Scientist: How does a nanobody grip a site where exposed hydrophobic side chains lie among acidic and polar ones? The target is a bacterial toxin: MYELSLAAAEDIETIFVESIARFGVQQTEVYVEDLQNCLLLLGEHPGMGRIADDIRTDYRAFPHQSHVIYYQEEADRIFVVRVLHKHMDAINTFQLFSGVGPSQAIDI

The starting nanobody is: QVQLQESGGGLVQAGGSLRLSCVASGRISSSDAMVWFRQAPGKERKFVAAIFRLSNNYAESVKGRFTISRDNAKNTVHLQMNSLKPEDTAVYYCHSFVSKTREKYWGKGTQVTVSS

This is the structural model for those sequences.
């Protein structure tokens, strides 16, 4: 199981909108389905991501396509903090925002 | 019900190569994640590589040396392992995760032993 922060949900919505504009609806649906499957798999096996203590204590990172999923391991799920493009400077991004908003649960 | 059978393990000298296969005896959708894990004696099972519909992912310790691939027509996933090191010695497990039903399938594993 996984839970999205408000920031991560916004990240995914932005990816969706930008992908439709660039690649069309059908290709975007495949990309979003793959991302959802990846998040579900990470929820089952949180250790798949590398330890990302360079960004923040207790963070893990898992690259997926052109993005990196940043998350924390919880007891029986992951908490997805951000989904950022692989070329973004994650350290600066997290420093500028200082944290994440309230969490939003998505149970699929 | 899906059953997974790994093959291709064995004894190899450091620097050598092996190709692992995982054959599913049930129907696996091309959108389902297929994953290789490995477990060294006395250690926890660790992620090696995953294949999704549009992407492949690797543990840092194997990146550049291992390649995961899928042949959906044969319901088979492969792990090409090059430049093998003694640290790669482990039982390698194939794992299938069916996202729609959240069903999880594991193979029985295949032993890989890399001698120096």
């Amino acid at each position: 199981m996984y839970e999205l922060s408000l920031a991560a949900a916004e990240d995914i919505e932005t990816i969706f909108v930008e992908s439709i504009a660039r690649f069309g609806v059908q290709q975007t649906e495949v990309y979003v389905e793959d991302l959802q499957n990846c998040l579900l798999l990470l929820g089952e096996h949180p250790g798949m991501g590398r330890i990302a203590d360079d960004i923040r204590t207790d963070y893990r990172a898992f690259p997926h396509q052109s993005h990196v999923i940043y998350y924390q391991e919880e007891a029986d799920r992951i908490f997805v903090v951000r989904v950022l493009h692989k070329h973004m400077d994650a350290i600066n991004t997290f420093q500028l925002f200082s944290g994440v908003g309230p969490s939003q649960a998505i149970d699929i | 019900q899906v059953q997974l059978q790994e093959s291709g393990g064995g004894l190899v000298q450091a620097g050598g190569s092996l190709r692992l296969s995982c054959v599913a005896s049930g129907r696996i959708s091309s959108s389902d994640a297929m994953v290789w894990f490995r477990q060294a004696p006395g250690k926890e099972r660790k992620f090696v590589a995953a294949i999704f519909r549009l992407s492949n992912n690797y543990a840092e310790s194997v990146k550049g040396r291992f390649t995961i691939s899928r042949d959906n027509a044969k319901n088979t996933v492969h792990l090409q392992m090059n430049s093998l090191k003694p640290e790669d010695t482990a039982v390698y497990y194939c794992h299938s995760f069916v996202s729609k039903t959240r069903e999880k399938y594991w193979g029985k594993g295949t032993q890989v032993t890399v001698s120096s």

Colleague: It has to cover the greasy parts while finding partners for the polar groups. All structures and binding outcomes here are computed predictions, with no assay behind them. Numbering is sequential along each chain, without an antibody scheme.

Scientist: What does N57R do in the nanobody's CDR2?

Colleague: It is predicted to bind more weakly. N57 rests on the toxin's F62 and hydrogen-bonds to its P63 backbone. Arginine may be too long here, but the variant has no reliable pose to confirm that.

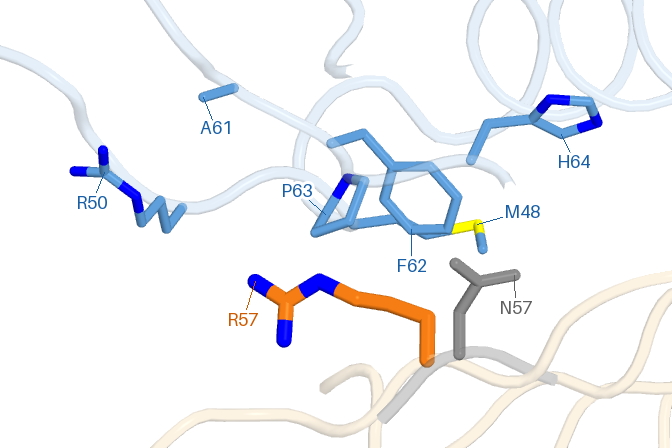
N57R near toxin F62, P63 and H64, with the old side chain gray, the new one orange and toxin residues blue. Throughout, dashed lines are the polar contacts of just the one model drawn; the text goes by what most predictions agree on, which may be fewer bonds.

Scientist: And R53G, in the same loop?

Colleague: Predicted binding is tighter, so this becomes the working design. Arginine's packing on toxin V30 and salt bridge with E33 disappear, while the backbone hydrogen bond to D34 survives. The pose shifts, perhaps because a smaller residue lets the loop settle differently.

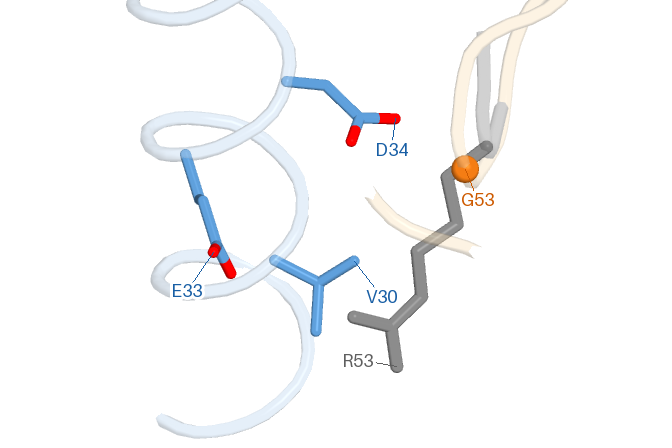
R53G beside toxin V30, E33 and D34.

Scientist: What about V35D in CDR1, with F52Y and N57P in CDR2?

Colleague: That variant is predicted to bind much more weakly and cannot be placed with confidence. Originally V35 touches toxin L41, F52 covers C38, L41 and H64, and N57 meets F62. A charge against leucine could be costly, but no swap can be singled out.

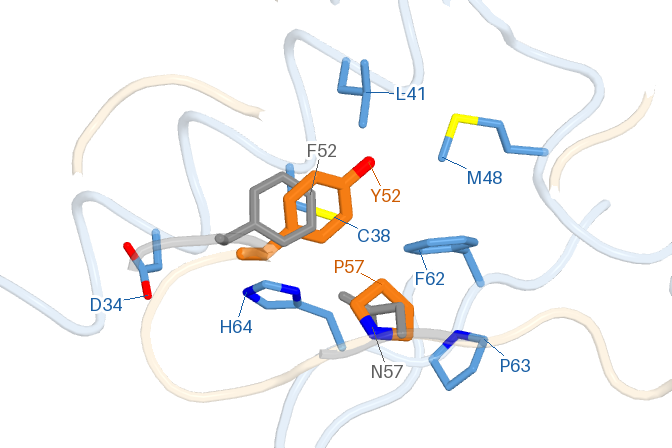
F52Y and N57P laid onto the earlier pose, near toxin C38, L41, F62 and H64.

Scientist: How does A33P fare in CDR1?

Colleague: It is predicted to bind more tightly and joins R53G in the working design. Alanine only grazes toxin L41, whereas proline packs against both L41 and N37. The nanobody's F52 also reaches toxin F62. The compact ring probably fills a gap and may stiffen the loop.

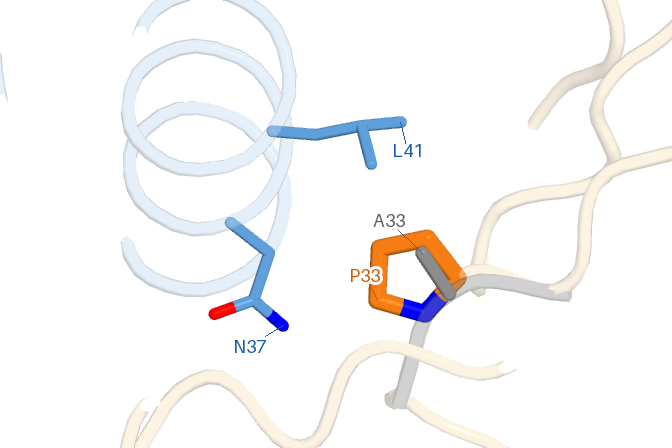
A33P with toxin N37 and L41.

Scientist: What happens with K104E in CDR3?

Colleague: The prediction is much weaker binding. Lysine lies against toxin E44 and forms a salt bridge with it. Glutamate would presumably repel that acid, though no dependable pose emerges.

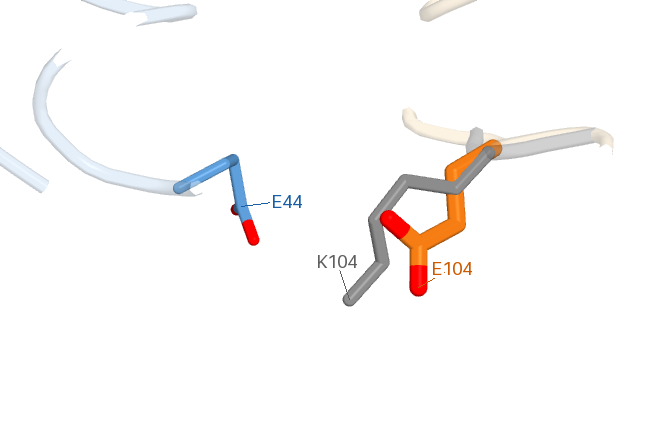
K104E laid onto the earlier pose, beside toxin E44.

Scientist: And S99G, also in CDR3?

Colleague: This variant is expected to bind more weakly. Serine touches and hydrogen-bonds to toxin N37. With glycine the nanobody sits differently, making a backbone hydrogen bond to toxin Q36 instead. The hydroxyl may help fix the original orientation.

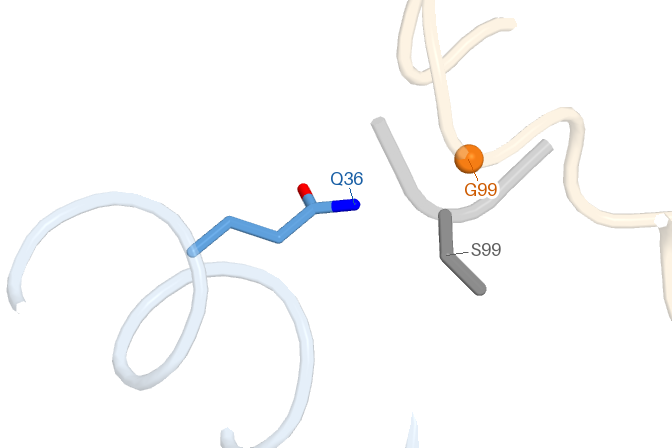
S99G near toxin Q36, with the old binder laid onto the new pose.

Scientist: What does F52H do in CDR2?

Colleague: Predicted binding becomes much weaker, with no trustworthy pose. Phenylalanine spans toxin C38, L41, F62 and H64. Histidine keeps a ring, but is probably too polar for that largely hydrophobic patch.

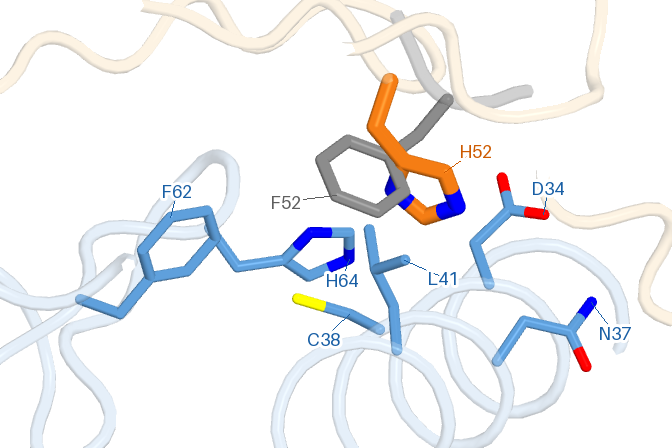
F52H among toxin C38, L41, F62 and H64.

Scientist: Suppose S31R in CDR1 comes with G53N and L54V in CDR2?

Colleague: Together they are predicted to bind more tightly, and all three enter the working design. R31 keeps serine's backbone hydrogen bond to toxin N37 and adds packing and a salt bridge with E33. N53 and V54 retain their backbone bonds to toxin D34. Valine still touches V30 but gives up leucine's packing on Y31, D34 and Q65.

Nearby, the nanobody's S55 gains a backbone bond to D34, its F52 trades toxin F62 for D34 and N37, and its P33 leaves N37. The new charge pair plausibly helps, but the swaps share the credit.

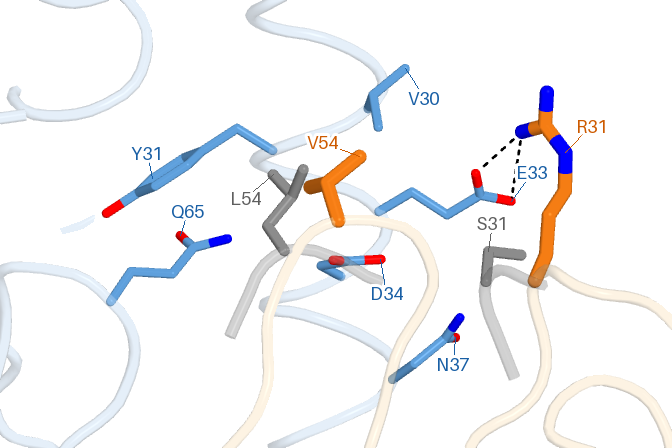
L54V and S31R with toxin V30, Y31, E33, D34, N37 and Q65.

Scientist: What does K104E do on this background?

Colleague: Again, the variant is predicted to bind much more weakly. Glutamate still touches toxin E44, but like charges now meet where the salt bridge was, which supports repulsion as the cause. Farther off, the nanobody's S55 loses its hydrogen bonds to toxin D34.

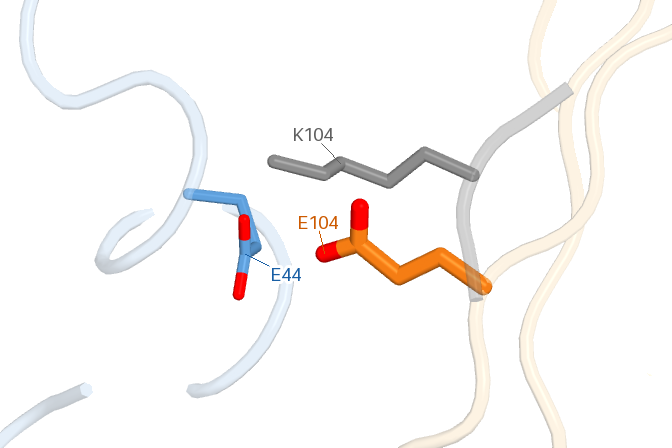
K104E beside toxin E44.

Scientist: How about S55K in CDR2?

Colleague: Much weaker binding is predicted. Serine hydrogen-bonds to toxin D34 and Q65. Lysine still touches Q65, but loses those bonds and brings its charge near toxin K86. A positive residue seems unwelcome here, despite the neighboring acid.

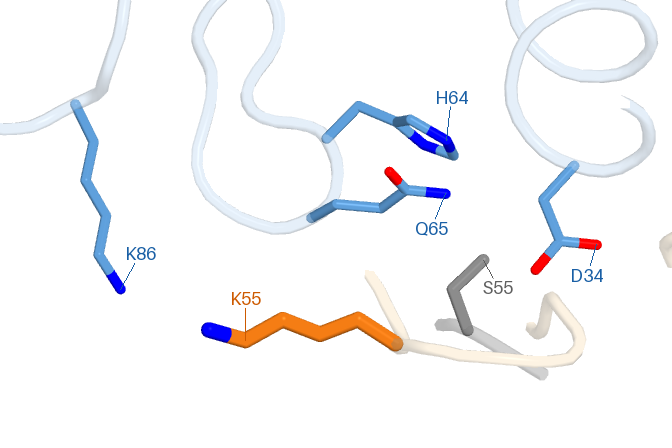
S55K with toxin D34, H64, Q65 and K86.

Scientist: And F97L in CDR3?

Colleague: Predicted binding is about the same, so F97 stays. Both side chains rest on toxin L40, L41 and E44, suggesting that this surface needs hydrophobic cover without requiring an aromatic ring.

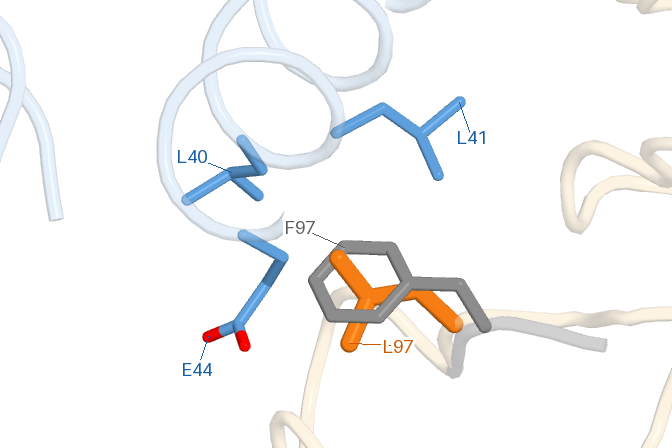
F97L against toxin L40, L41 and E44.

Scientist: What follows from F52G in CDR2?

Colleague: It is predicted to bind more weakly. Phenylalanine's packing on toxin D34, N37, C38, L41 and H64 vanishes. The nanobody adopts another pose, with glycine just brushing toxin E13 and V17, so that hydrophobic bulk probably anchors it.

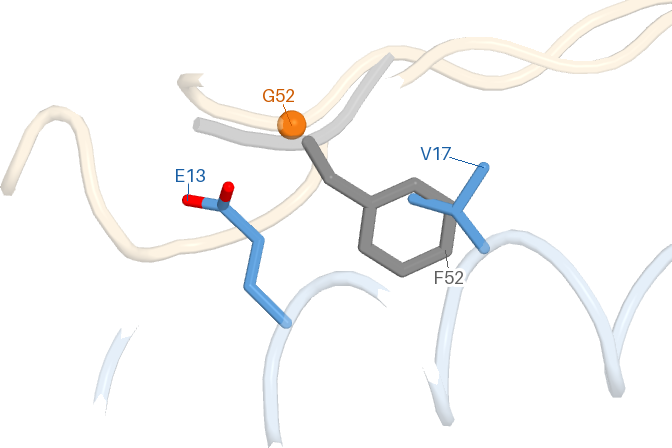
F52G near toxin E13 and V17, with the old binder laid onto the new pose.

Scientist: What about P33F in CDR1?

Colleague: Binding is predicted to be much weaker. Phenylalanine keeps proline's contact with toxin L41 and adds N37, but the nanobody's F52 and F97 both come off L41, and its H95 stops packing on toxin H45. The larger ring seems to prop the surfaces apart.

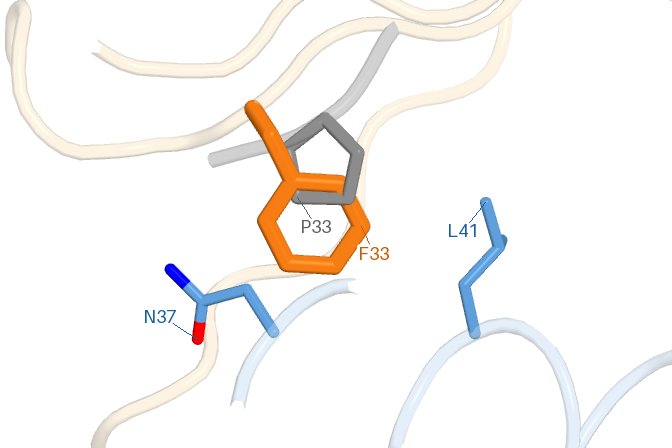
P33F with toxin N37 and L41.

Scientist: And F97Y in CDR3?

Colleague: That variant is expected to bind more weakly. Tyrosine touches toxin L40, L41 and E44 just as phenylalanine does, while the nanobody's F52 loses toxin H64. The added hydroxyl may be hard to accommodate, but the contacts give no clear explanation.

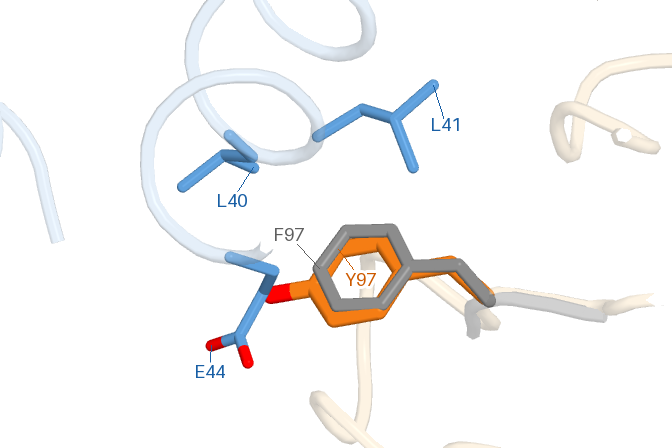
F97Y against toxin L40, L41 and E44.

Scientist: How does S99F fare in that loop?

Colleague: The prediction is weaker binding. Serine's hydrogen bond to toxin N37 is lost. In a different pose, phenylalanine lies against toxin I12, F16, V32 and I108, with a backbone bond to Q36. That new hydrophobic contact apparently fails to compensate.

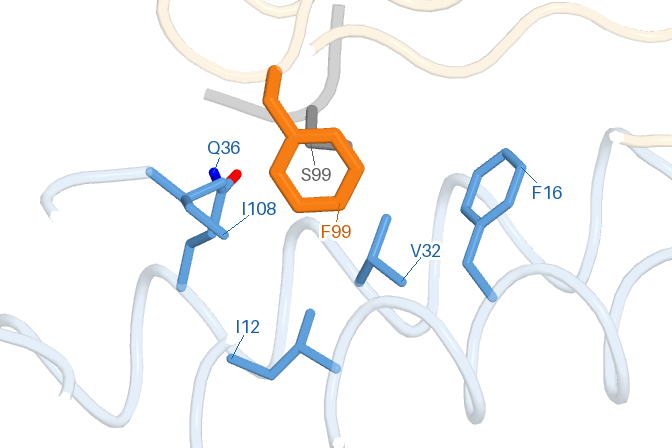
S99F among toxin I12, F16, V32, Q36 and I108, with the old binder laid onto the new pose.

Scientist: And S99L?

Colleague: It too is predicted to bind more weakly. The pose changes, and a backbone bond to toxin Q36 replaces the hydrogen bond to N37. Since smaller and larger replacements both do this, the missing hydroxyl is a likelier cause than size.

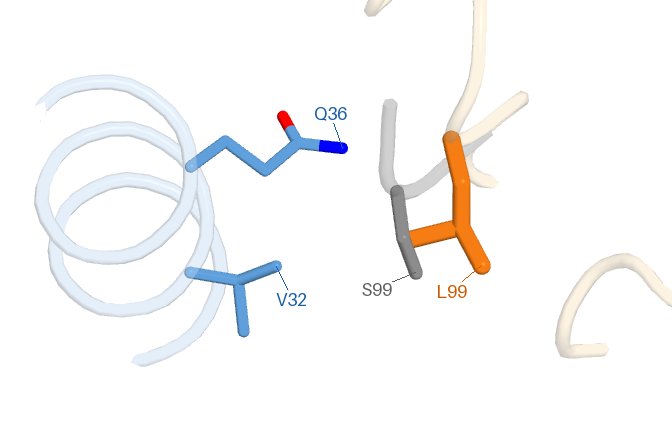
S99L near toxin V32 and Q36, with the old binder laid onto the new pose.

Scientist: What if F52I and N53G in CDR2 accompany F97L in CDR3?

Colleague: Predicted binding hardly changes, and the working design stands. Isoleucine keeps toxin C38, L41 and H64, exchanging D34 and N37 for F62. Glycine loses the backbone bond to toxin D34, and leucine retains only L40. The nanobody's V54 and S55 also lose backbone bonds to D34, while its R31 gains a salt bridge there. Gains and losses may cancel.

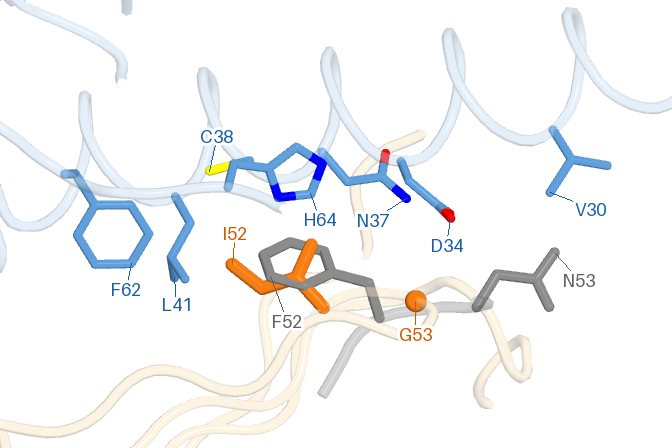
F52I and N53G near toxin D34, C38, L41, F62 and H64.

Scientist: And R31T, V54L and K104E, one in each CDR?

Colleague: This variant is predicted to bind much more weakly. Threonine gives up the salt bridge with toxin E33 and the backbone bond to N37. Leucine adds contact with toxin Y31 and Q65, while glutamate faces E44 with a like charge. K104E alone brings a large predicted loss, so the other swaps cannot be judged.

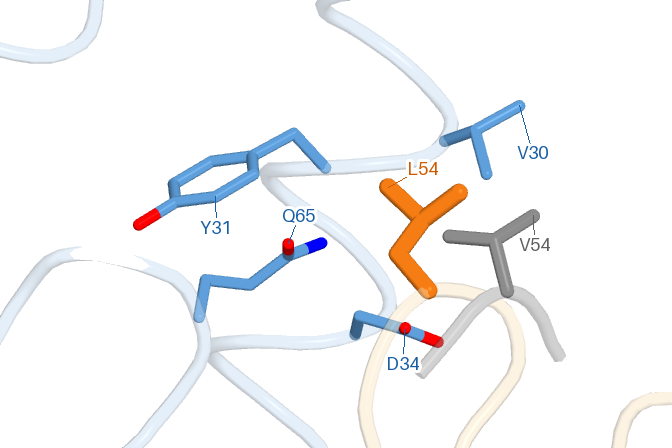
V54L with toxin V30, Y31, D34 and Q65.

Scientist: Which design comes out best overall?

Colleague: The one carrying S31R, A33P, R53N and L54V relative to the start. It is predicted to bind much more tightly than the starting nanobody, with a confidently modelled interface: QVQLQESGGGLVQAGGSLRLSCVASGRISSRDPMVWFRQAPGKERKFVAAIFNVSNNYAESVKGRFTISRDNAKNTVHLQMNSLKPEDTAVYYCHSFVSKTREKYWGKGTQVTVSS

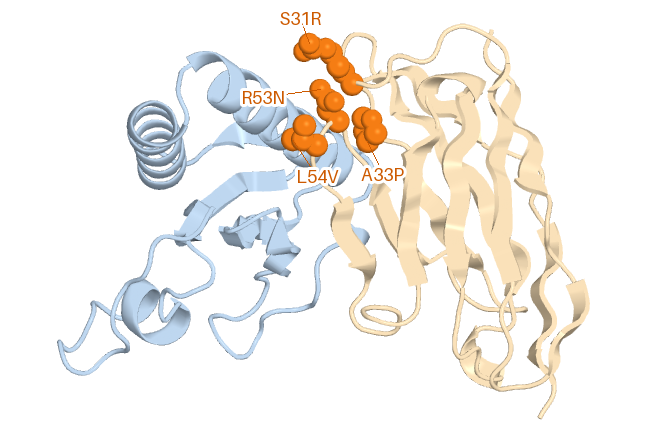
The final complex, toxin pale blue and nanobody pale orange, with side chains that differ from the start as orange spheres.

Scientist: So what does this toxin want from a binder?

Colleague: The predictions favor closely fitted hydrophobic cover around toxin L41: a compact proline at nanobody position 33, phenylalanine at 52, and phenylalanine or leucine at 97. Isoleucine at 52 is tolerated, at least in combination. The nanobody's V35 also touches L41, while its F37, F47, H95 and W106 extend the cover across toxin H45, M48 and F62, though none of these is varied alone.

Around that core, the predictions favor specific polar partners. The nanobody's K104 pairs with toxin E44, S99 with N37, S55 with D34 and Q65, and N57 with H64, while the CDR2 backbone holds D34. Its R31 pairs with toxin E33, though that benefit is less certain. On the nanobody, the predictions argue against an acid at 104, long positive side chains at 53, 55 or 57, a bulky ring at 33, histidine or glycine at 52, tyrosine at 97, and loss of the hydroxyl at 99.